Q: An arginine on the target stands beside a patch of leucines, putting a charge at the edge of an oily surface. The target is a potassium transporter from Halobacteriales, possibly just one domain of it, and its partner is a 65-residue minibinder.

The target sequence is: MTLRTRLEGALAGSSAPSLLVVTDSYVGSTLVADFESVADVGLVTDSERVAERAPDGVRTDVGDLTTPRTLAVGAEATVAVVALGRDRQALLVTQLLRTQFDVGAVVVLLDDPERHDVVDDVATHVVCGSSCLSGELGDALEQALPEPSESHS

The starting binder is: SFRLRKGMTLDEYLREGARRMKRMGYEAEEVFEYFLRLFRDYPPEERYRLKKRMAEIIPEVYKEL

Predicted structure:
């Protein structure tokens, strides 16, 4: 809600995307769908499948994510989300966004928590997807386990 | 076009980038190719200087403990 309100305010008078999502997965396409009605959202992906799921109102570009030309659509974005399945690729994209395009806020999805400090060096926010998912799976497992029964004689 | 952060020299940019990429498991050769791709649209004179700095900096980074 707070992000939606801030993005709505930032859209006034801007011709560039306010939110750029760089992704190869449905995590990113889900974020795009969630925010497309309240923000100027751009989507960059290397996956035709992800691009096909993008809402009609979202500018979508498909290409090599490590190439500056592919990312140029988001050069003046207020915030970017890098939601990629490979941490090495996420690092390269984040470096480009922060150092070459000077995007002020970059939220990065990370798989391996051991790599947090490296990615945090260039990202403004890091979300560990493996930690989030393992927590949700653990909760579901606890709900699915049968309650232990005691045999009383 | 490419922009460096305020106050960052080319050497600092290359060294910090190479250190991050090394910690992420990239080989020295991959780091070299990455920076060459990144600067490929720069004038030939600038690309020549880049290659000279990379040839010194990347091996130095890969010798660090």
């Amino acid at each position: 809600m707070t992000l939606r309100t801030r993005l709505e305010g930032a859209l006034a008078g801007s011709s560039a995307p306010s939110l750029l999502v760089v992704t190869d997965s449905y995590v990113g396409s889900t974020l795009v769908a969630d925010f497309e009605s309240v923000a100027d959202v751009g989507l960059v992906t290397d996956s035709e499948r992800v691009a096909e799921r993008a809402p009609d109102g979202v500018r979508t570009d498909v290409g090599d994510l490590t190439t500056p030309r592919t990312l140029a659509v988001g050069a003046e974005a207020t915030v970017a989300v890098v939601a990629l399945g490979r941490d090495r690729q996420a690092l390269l994209v984040t470096q480009l966004l922060r150092t070459q395009f000077d995007v002020g806020a970059v939220v990065v999805l990370l798989d391996d928590p051991e790599r947090h400090d490296v990615v945090d060096d260039v990202a403004t926010h890091v979300v560990c997807g493996s930690s989030c998912l393992s927590g949700e799976l653990g909760d579901a497992l606890e709900q699915a386990l049968p309650e232990p029964s005691e045999s009383h004689s | 076009s490419f922009r460096l952060r305020k106050g960052m020299t080319l050497d600092e940019y290359l060294r910090e980038g190479a250190r991050r990429m090394k910690r992420m498991g990239y080989e020295a050769e991959e780091v070299f190719e990455y920076f060459l791709r990144l600067f490929r649209d720069y004038p030939p004179e600038e690309r020549y200087r880049l290659k000279k700095r990379m040839a010194e900096i990347i091996p130095e980074v890969y010798k660090e403990l």

What kind of evidence is there?

A: Every structure and binding effect here is computed, and none is measured. Each variant is made from the working design and compared with it, and its mutations are kept only if it comes out ahead.

Q: Binder Met24, in the first helix, lies against target Asp87, Arg88, Leu91, Arg115 and Val118. What does Met24Lys do?

A: Computed binding goes down sharply, and the binder cannot be placed with confidence. Lysine probably brings an unwelcome charge to a hydrophobic spot flanked by arginines.

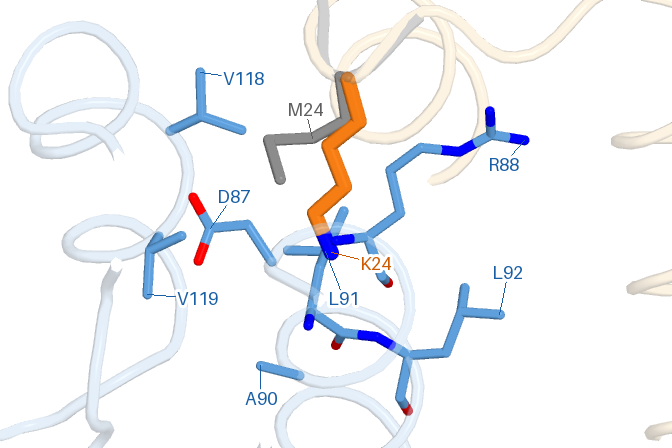
Met24Lys overlaid on the earlier pose near target Arg88, Leu91 and Val118, with the old side chain gray, the new one orange and target residues blue. Throughout, dashed lines are the polar contacts of just the one model drawn; the text counts only contacts that most of the models share.

Q: In the binder's second helix, Tyr34 touches target Leu92, while Arg37 forms a salt bridge with Asp64 and a hydrogen bond to Thr66. What about Tyr34Phe with Arg37His?

A: Predicted binding is reduced, and the pose is uncertain. The shorter, mostly neutral histidine may miss arginine's partners, but the lost tyrosine hydroxyl could also matter.

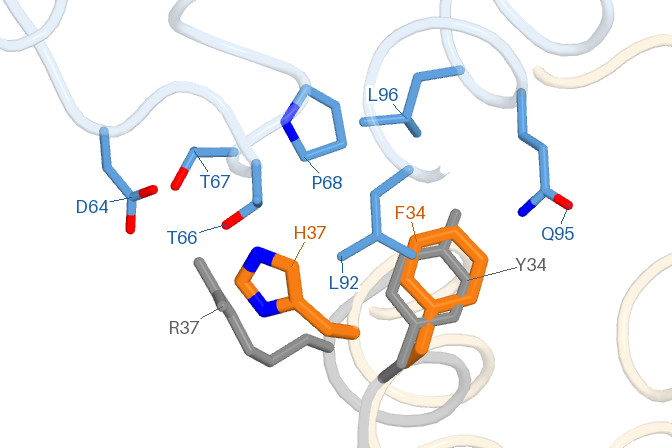
Tyr34Phe and Arg37His near target Asp64, Thr66 and Leu92.

Q: Binder Arg20, in the first helix, rests on target Leu91, Val118, Asp121 and Val122, hydrogen-bonding to Gln95 and pairing with Asp121's charge. How does Arg20Phe fare?

A: It is predicted to be very damaging, leaving no reliable pose. A phenyl ring offers hydrophobic surface, but presumably cannot replace the polar bonds at arginine's tip.

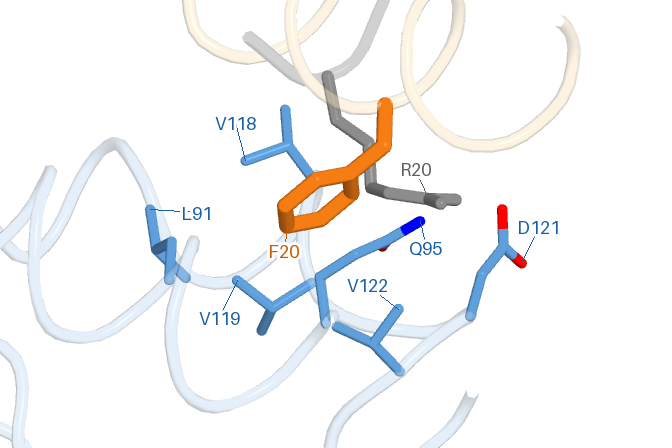
Arg20Phe among target Leu91, Gln95, Val118 and Asp121.

Q: Next come Arg3Thr, Glu30Leu and Leu38Met. Binder Arg3 grazes target Thr99 and Gln100, Glu30 forms a salt bridge with Arg88, and Leu38 sits on Pro68 and Leu96. What happens?

A: The variant badly underperforms in silico, with no trustworthy placement. Losing the salt bridge is a plausible cause, though the three mutations cannot be separated.

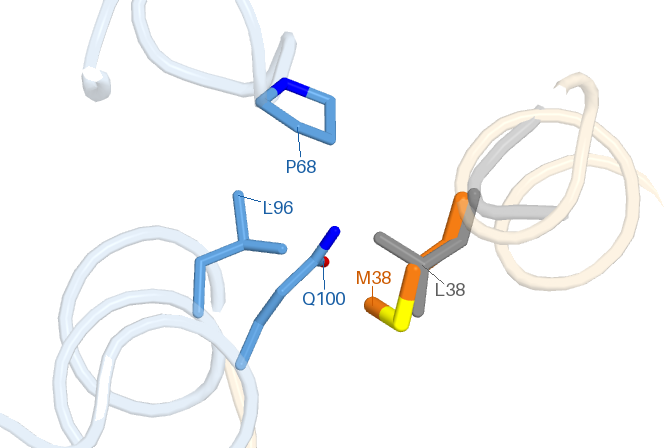
Leu38Met overlaid on the earlier pose beside target Pro68 and Leu96.

Q: Binder Asp41, in a loop, pairs with target Arg69. What if Asp41Leu accompanies Arg20Ala, which trims the arginine reaching target Gln95 and Asp121?

A: Computed binding goes down, and the docking is unclear. Neither replacement can form a salt bridge, so either could be responsible.

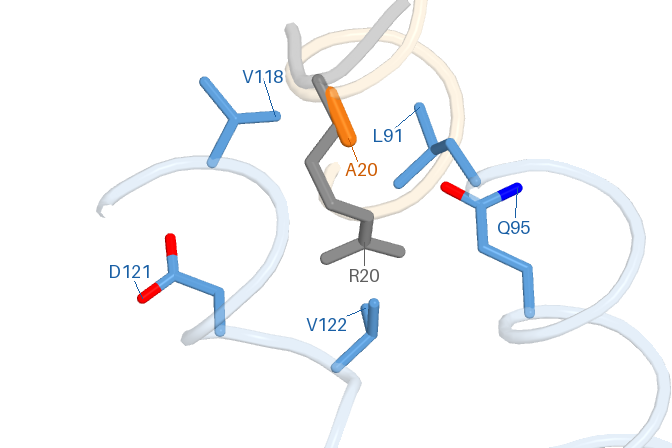
Arg20Ala facing target Leu91, Gln95 and Asp121.

Q: In the same binder loop, Arg40 lies near the like charge of target Arg69. And Arg40Phe?

A: Predicted binding is essentially unchanged, so Arg40 stays. The phenylalanine finds no lasting contact, and the repulsion it removes was probably minor.

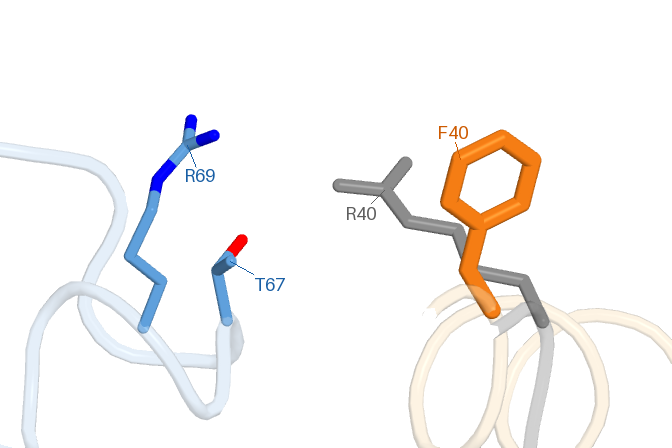
Arg40Phe near target Thr67 and Arg69.

Q: Binder Arg23 leans on target Val118, and Gly25, just past the first helix, brushes Arg88. What comes of Arg23Phe with Gly25Pro?

A: Predicted binding is greatly reduced, and no dependable pose emerges. Proline may distort a turn that needs glycine's flexibility, or the ring may suit position 23 poorly.

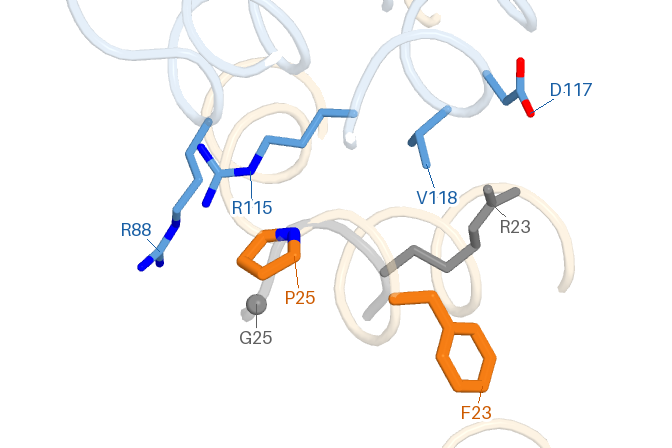
Arg23Phe and Gly25Pro overlaid on the earlier pose near target Arg88, Asp117 and Val118.

Q: Binder Arg5, in the opening loop, is close to another positive charge, target Arg98, and Met21 in the first helix touches Leu92. How do Arg5Gln and Met21Val do together?

A: The pair is predicted to be highly damaging, and the binder's position becomes doubtful. Valine is shorter and less at home in a helix, which may outweigh any relief of repulsion, though Arg5 could matter too.

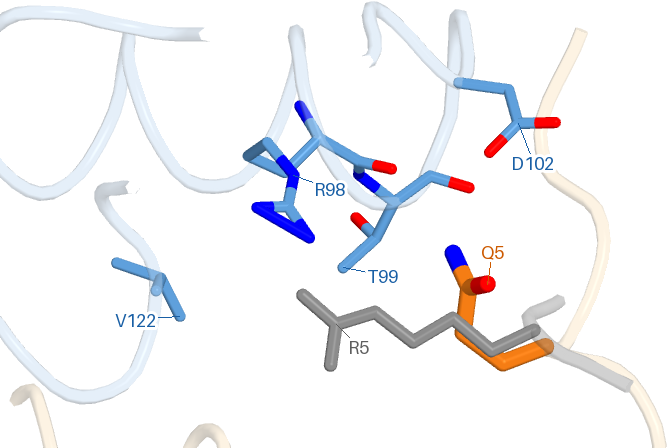
Arg5Gln overlaid on the earlier pose near target Arg98, Thr99 and Asp102.

Q: Binder Gly17 scarcely reaches target Gln95. Tyr26, in the loop between the first two helices, lies on Arg88 and Leu92 and hydrogen-bonds to the Arg88 backbone. What about Gly17Asn with Tyr26Phe?

A: Computed binding goes up, and this becomes the working design. Asn17 rests against Gln95, and Phe26 keeps the packing without the hydrogen bond. Elsewhere, binder Met24 reaches Val119 and Tyr34 bonds to Gln95, while Arg37 loses its salt bridge with Asp64. Filling the gap at 17 or making 26 less polar could explain the gain.

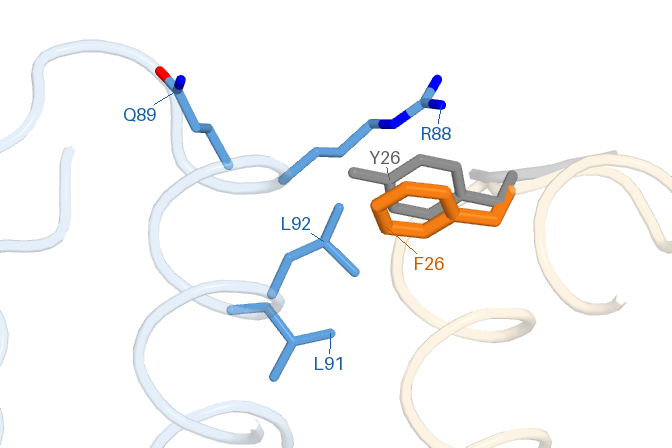
Tyr26Phe beside target Arg88, Leu91 and Leu92.

Q: Binder Tyr13, in the first helix, now touches and hydrogen-bonds to target Thr99, while Phe26 covers Arg88 and Leu92. What follows from Tyr13Phe with Phe26Glu?

A: The variant underperforms in silico by a wide margin and has no convincing pose. Glutamate might pair with Arg88, but likely makes a poor cover for leucine. The share due to Tyr13Phe is unknown.

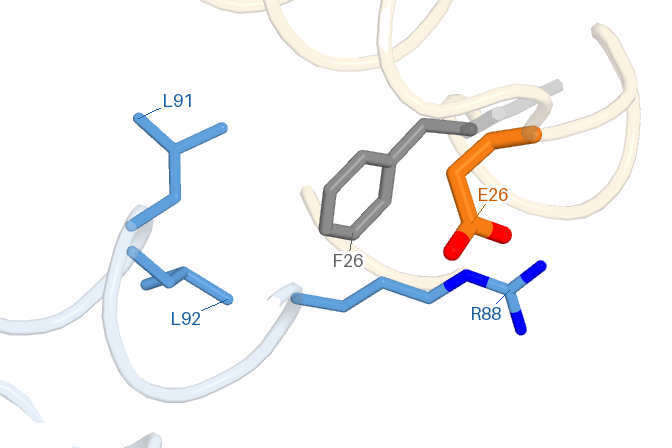
Phe26Glu near target Arg88, Leu91 and Leu92.

Q: Binder Arg20 still spans target Leu91, Val118 and Val122 while bonding to Gln95 and Asp121. What does Arg20Trp give?

A: Computed binding goes down steeply, with the placement unresolved. Together with phenylalanine and alanine, this suggests the position needs a long side chain ending in a positive charge.

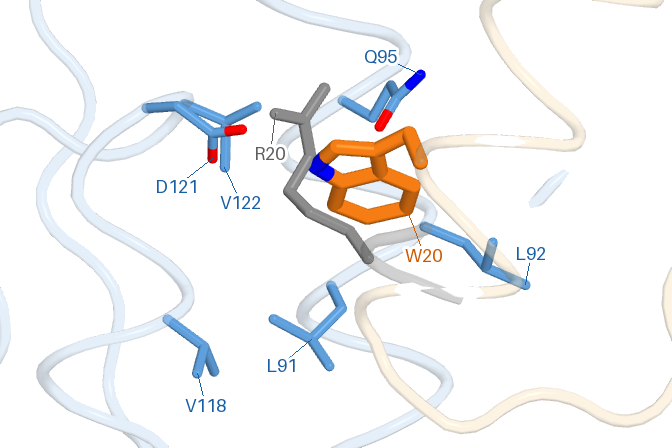
Arg20Trp among target Gln95, Val118, Asp121 and Val122.

Q: Binder Leu38, in the second helix, contacts target Leu96. How about Leu38Val?

A: It is predicted to be advantageous and joins the working design. Valine touches the same Leu96, so the contacts do not explain the gain. A smaller side chain may simply fit more comfortably.

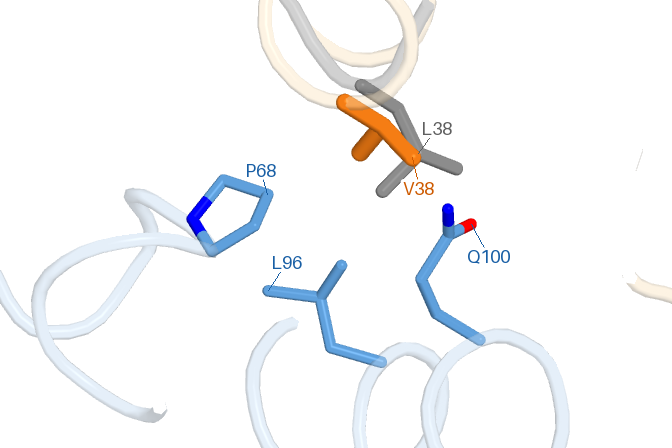
Leu38Val beside target Pro68 and Leu96.

Q: Now take Tyr13Phe, Met24Phe and Tyr34Asn. Binder Tyr13 rests on target Thr99, Met24 fills the hollow around Leu91 and Val118, and Tyr34 touches Leu92 and bonds to Gln95. What is the result?

A: Predicted binding is improved, and all three are carried forward. Phe13 touches Thr99 and Gln100. Phe24 keeps most of methionine's neighbours, loses Val119 and adds a backbone hydrogen bond to Arg115, while Asn34 hardly meets the target. Binder Arg5 gains a backbone bond with Thr99, though Glu16 nears the like charge of Asp121. The ring at 24 may fill its hollow better, but no mutation can be credited alone.

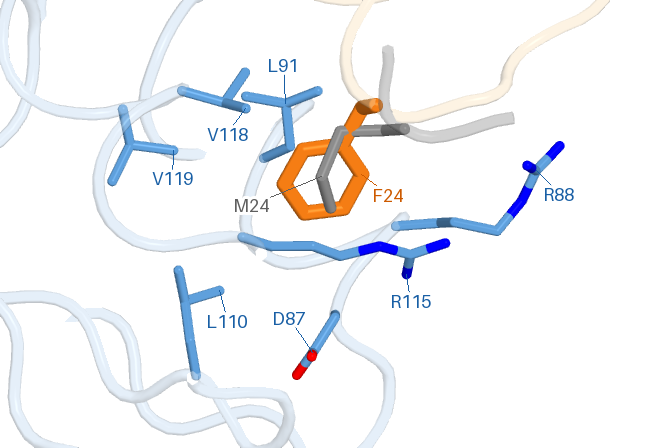
Met24Phe among target Asp87, Arg88, Leu91, Arg115 and Val118.

Q: In the binder's opening loop, Arg3 makes a backbone hydrogen bond to target Gln100, and Leu4 skims Thr99 and Gln100. Arg5, still near Arg98, bonds to the Thr99 backbone and touches Asp102. What about Arg3Glu, Leu4Gln and Arg5Tyr?

A: Computed binding goes down a long way. Glu3 and Gln4 hold no stable contact, Tyr5 only grazes the target, and binder Met8 leaves Thr99. The loop seems to lose its grip, despite a new salt bridge from binder Lys6 to Asp102.

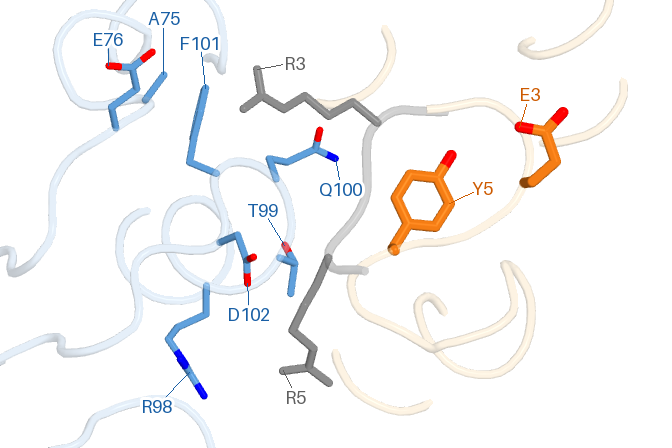
Arg3Glu and Arg5Tyr near target Arg98, Thr99, Gln100 and Asp102.

Q: Binder Arg37 hydrogen-bonds to target Thr66 and touches Thr67, and Asp41 pairs with Arg69. How do Arg37Leu and Asp41Lys fare?

A: Predicted binding is strongly reduced. Leu37 keeps the Thr67 contact without the hydrogen bond, and Lys41 has no consistent partner. Lysine would be repelled by Arg69, so both lost polar links may contribute.

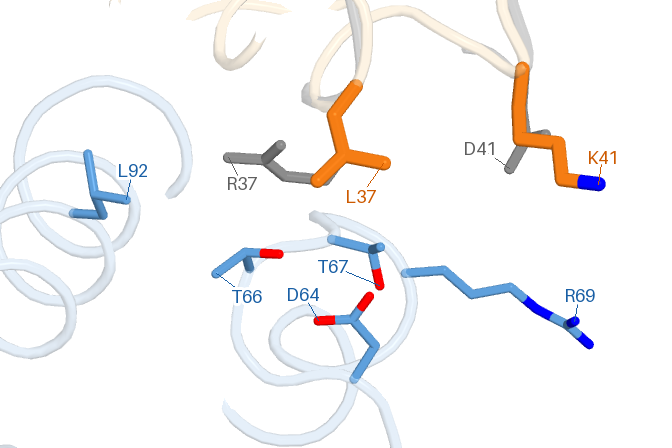
Arg37Leu and Asp41Lys near target Thr66, Thr67 and Arg69.

Q: Two binder loop residues are next: Met8 lies on target Thr99, and Tyr42 just brushes Gln100. What do Met8Val and Tyr42Phe do?

A: They are predicted to be severely damaging as a pair. Neither new residue stays in touch with the target. Valine may be too short to reach Thr99, although such small contact losses hardly explain so large a drop.

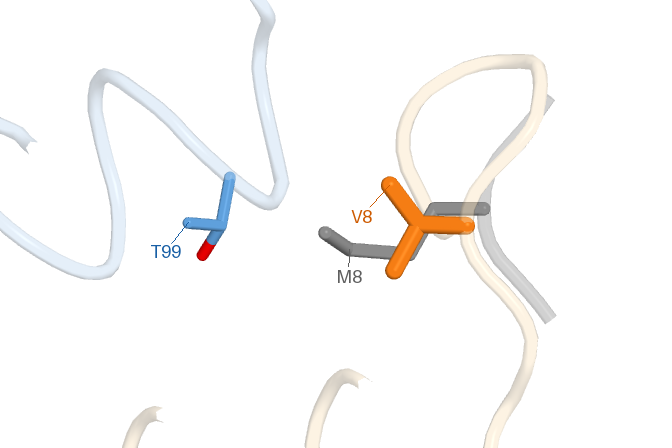
Met8Val near target Thr99.

Q: Binder Met21 sits against target Leu92. What about Met21Gln alone?

A: It underperforms heavily in silico. Gln21 still touches Leu92 and binder Phe24 gains contacts, but Arg20 loses its bond to Gln95 and Phe26 leaves Leu91. A polar amide on this oily patch probably unsettles its neighbours. With the earlier valine variant, that suggests a need for both length and hydrophobicity.

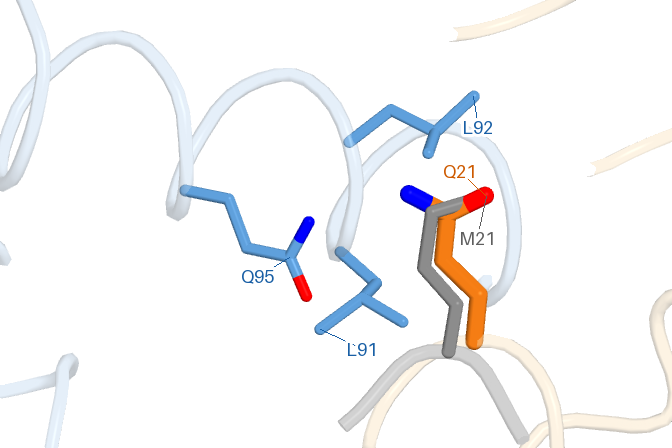
Met21Gln beside target Leu91, Leu92 and Gln95.

Q: Binder Phe26 lies across target Arg88, Leu91 and Leu92. What happens with Phe26Tyr, restoring the original residue?

A: Computed binding goes down markedly. Tyrosine regains the hydrogen bond to the Arg88 backbone but loses Leu91, suggesting that the hydroxyl holds the ring away from better packing. This isolates a predicted preference for phenylalanine, at least in this background.

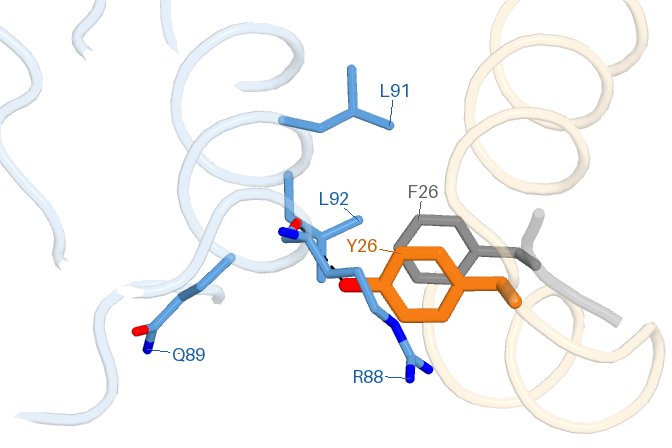
Phe26Tyr beside target Arg88, Leu91 and Leu92.

Q: Which design is best overall?

A: The one carrying Tyr13Phe, Gly17Asn, Met24Phe, Tyr26Phe, Tyr34Asn and Leu38Val. Its predicted binding is greatly improved over the start, and its interface is modelled with confidence.

Its sequence is: SFRLRKGMTLDEFLRENARRMKRFGFEAEEVFENFLRVFRDYPPEERYRLKKRMAEIIPEVYKEL

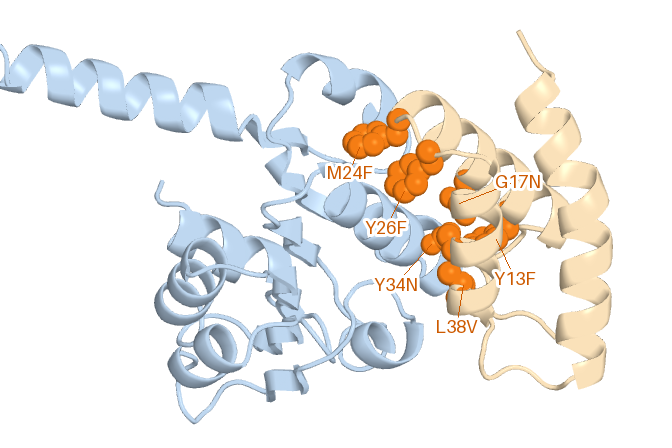
The whole final complex, with the target pale blue, the binder pale orange and side chains that differ from the start as orange spheres.

Q: So what does this target want from a binder?

A: The predictions favor a hydrophobic centre over target Leu91, Leu92 and Val118, supplied by binder Met21, Phe24 and Phe26, with a compact Val38 against Pro68 and Leu96. Beside that centre they favor Arg20, whose stem packs while its tip binds Gln95 and Asp121.

The remaining support comes from combined mutations and is less certain. Binder Glu30 pairs with target Arg88, Asp41 with Arg69 and Arg23 with Asp117, while Arg37 bonds to Thr66. Binder Arg3, Arg5, Met8, Phe13 and Asn17 gather around target Thr99 and Gln100.

The predictions argue against an aromatic ring at 20, an amide at 21, a positive charge at 24, a hydroxyl at 26, and stripping away the polar links around the rim.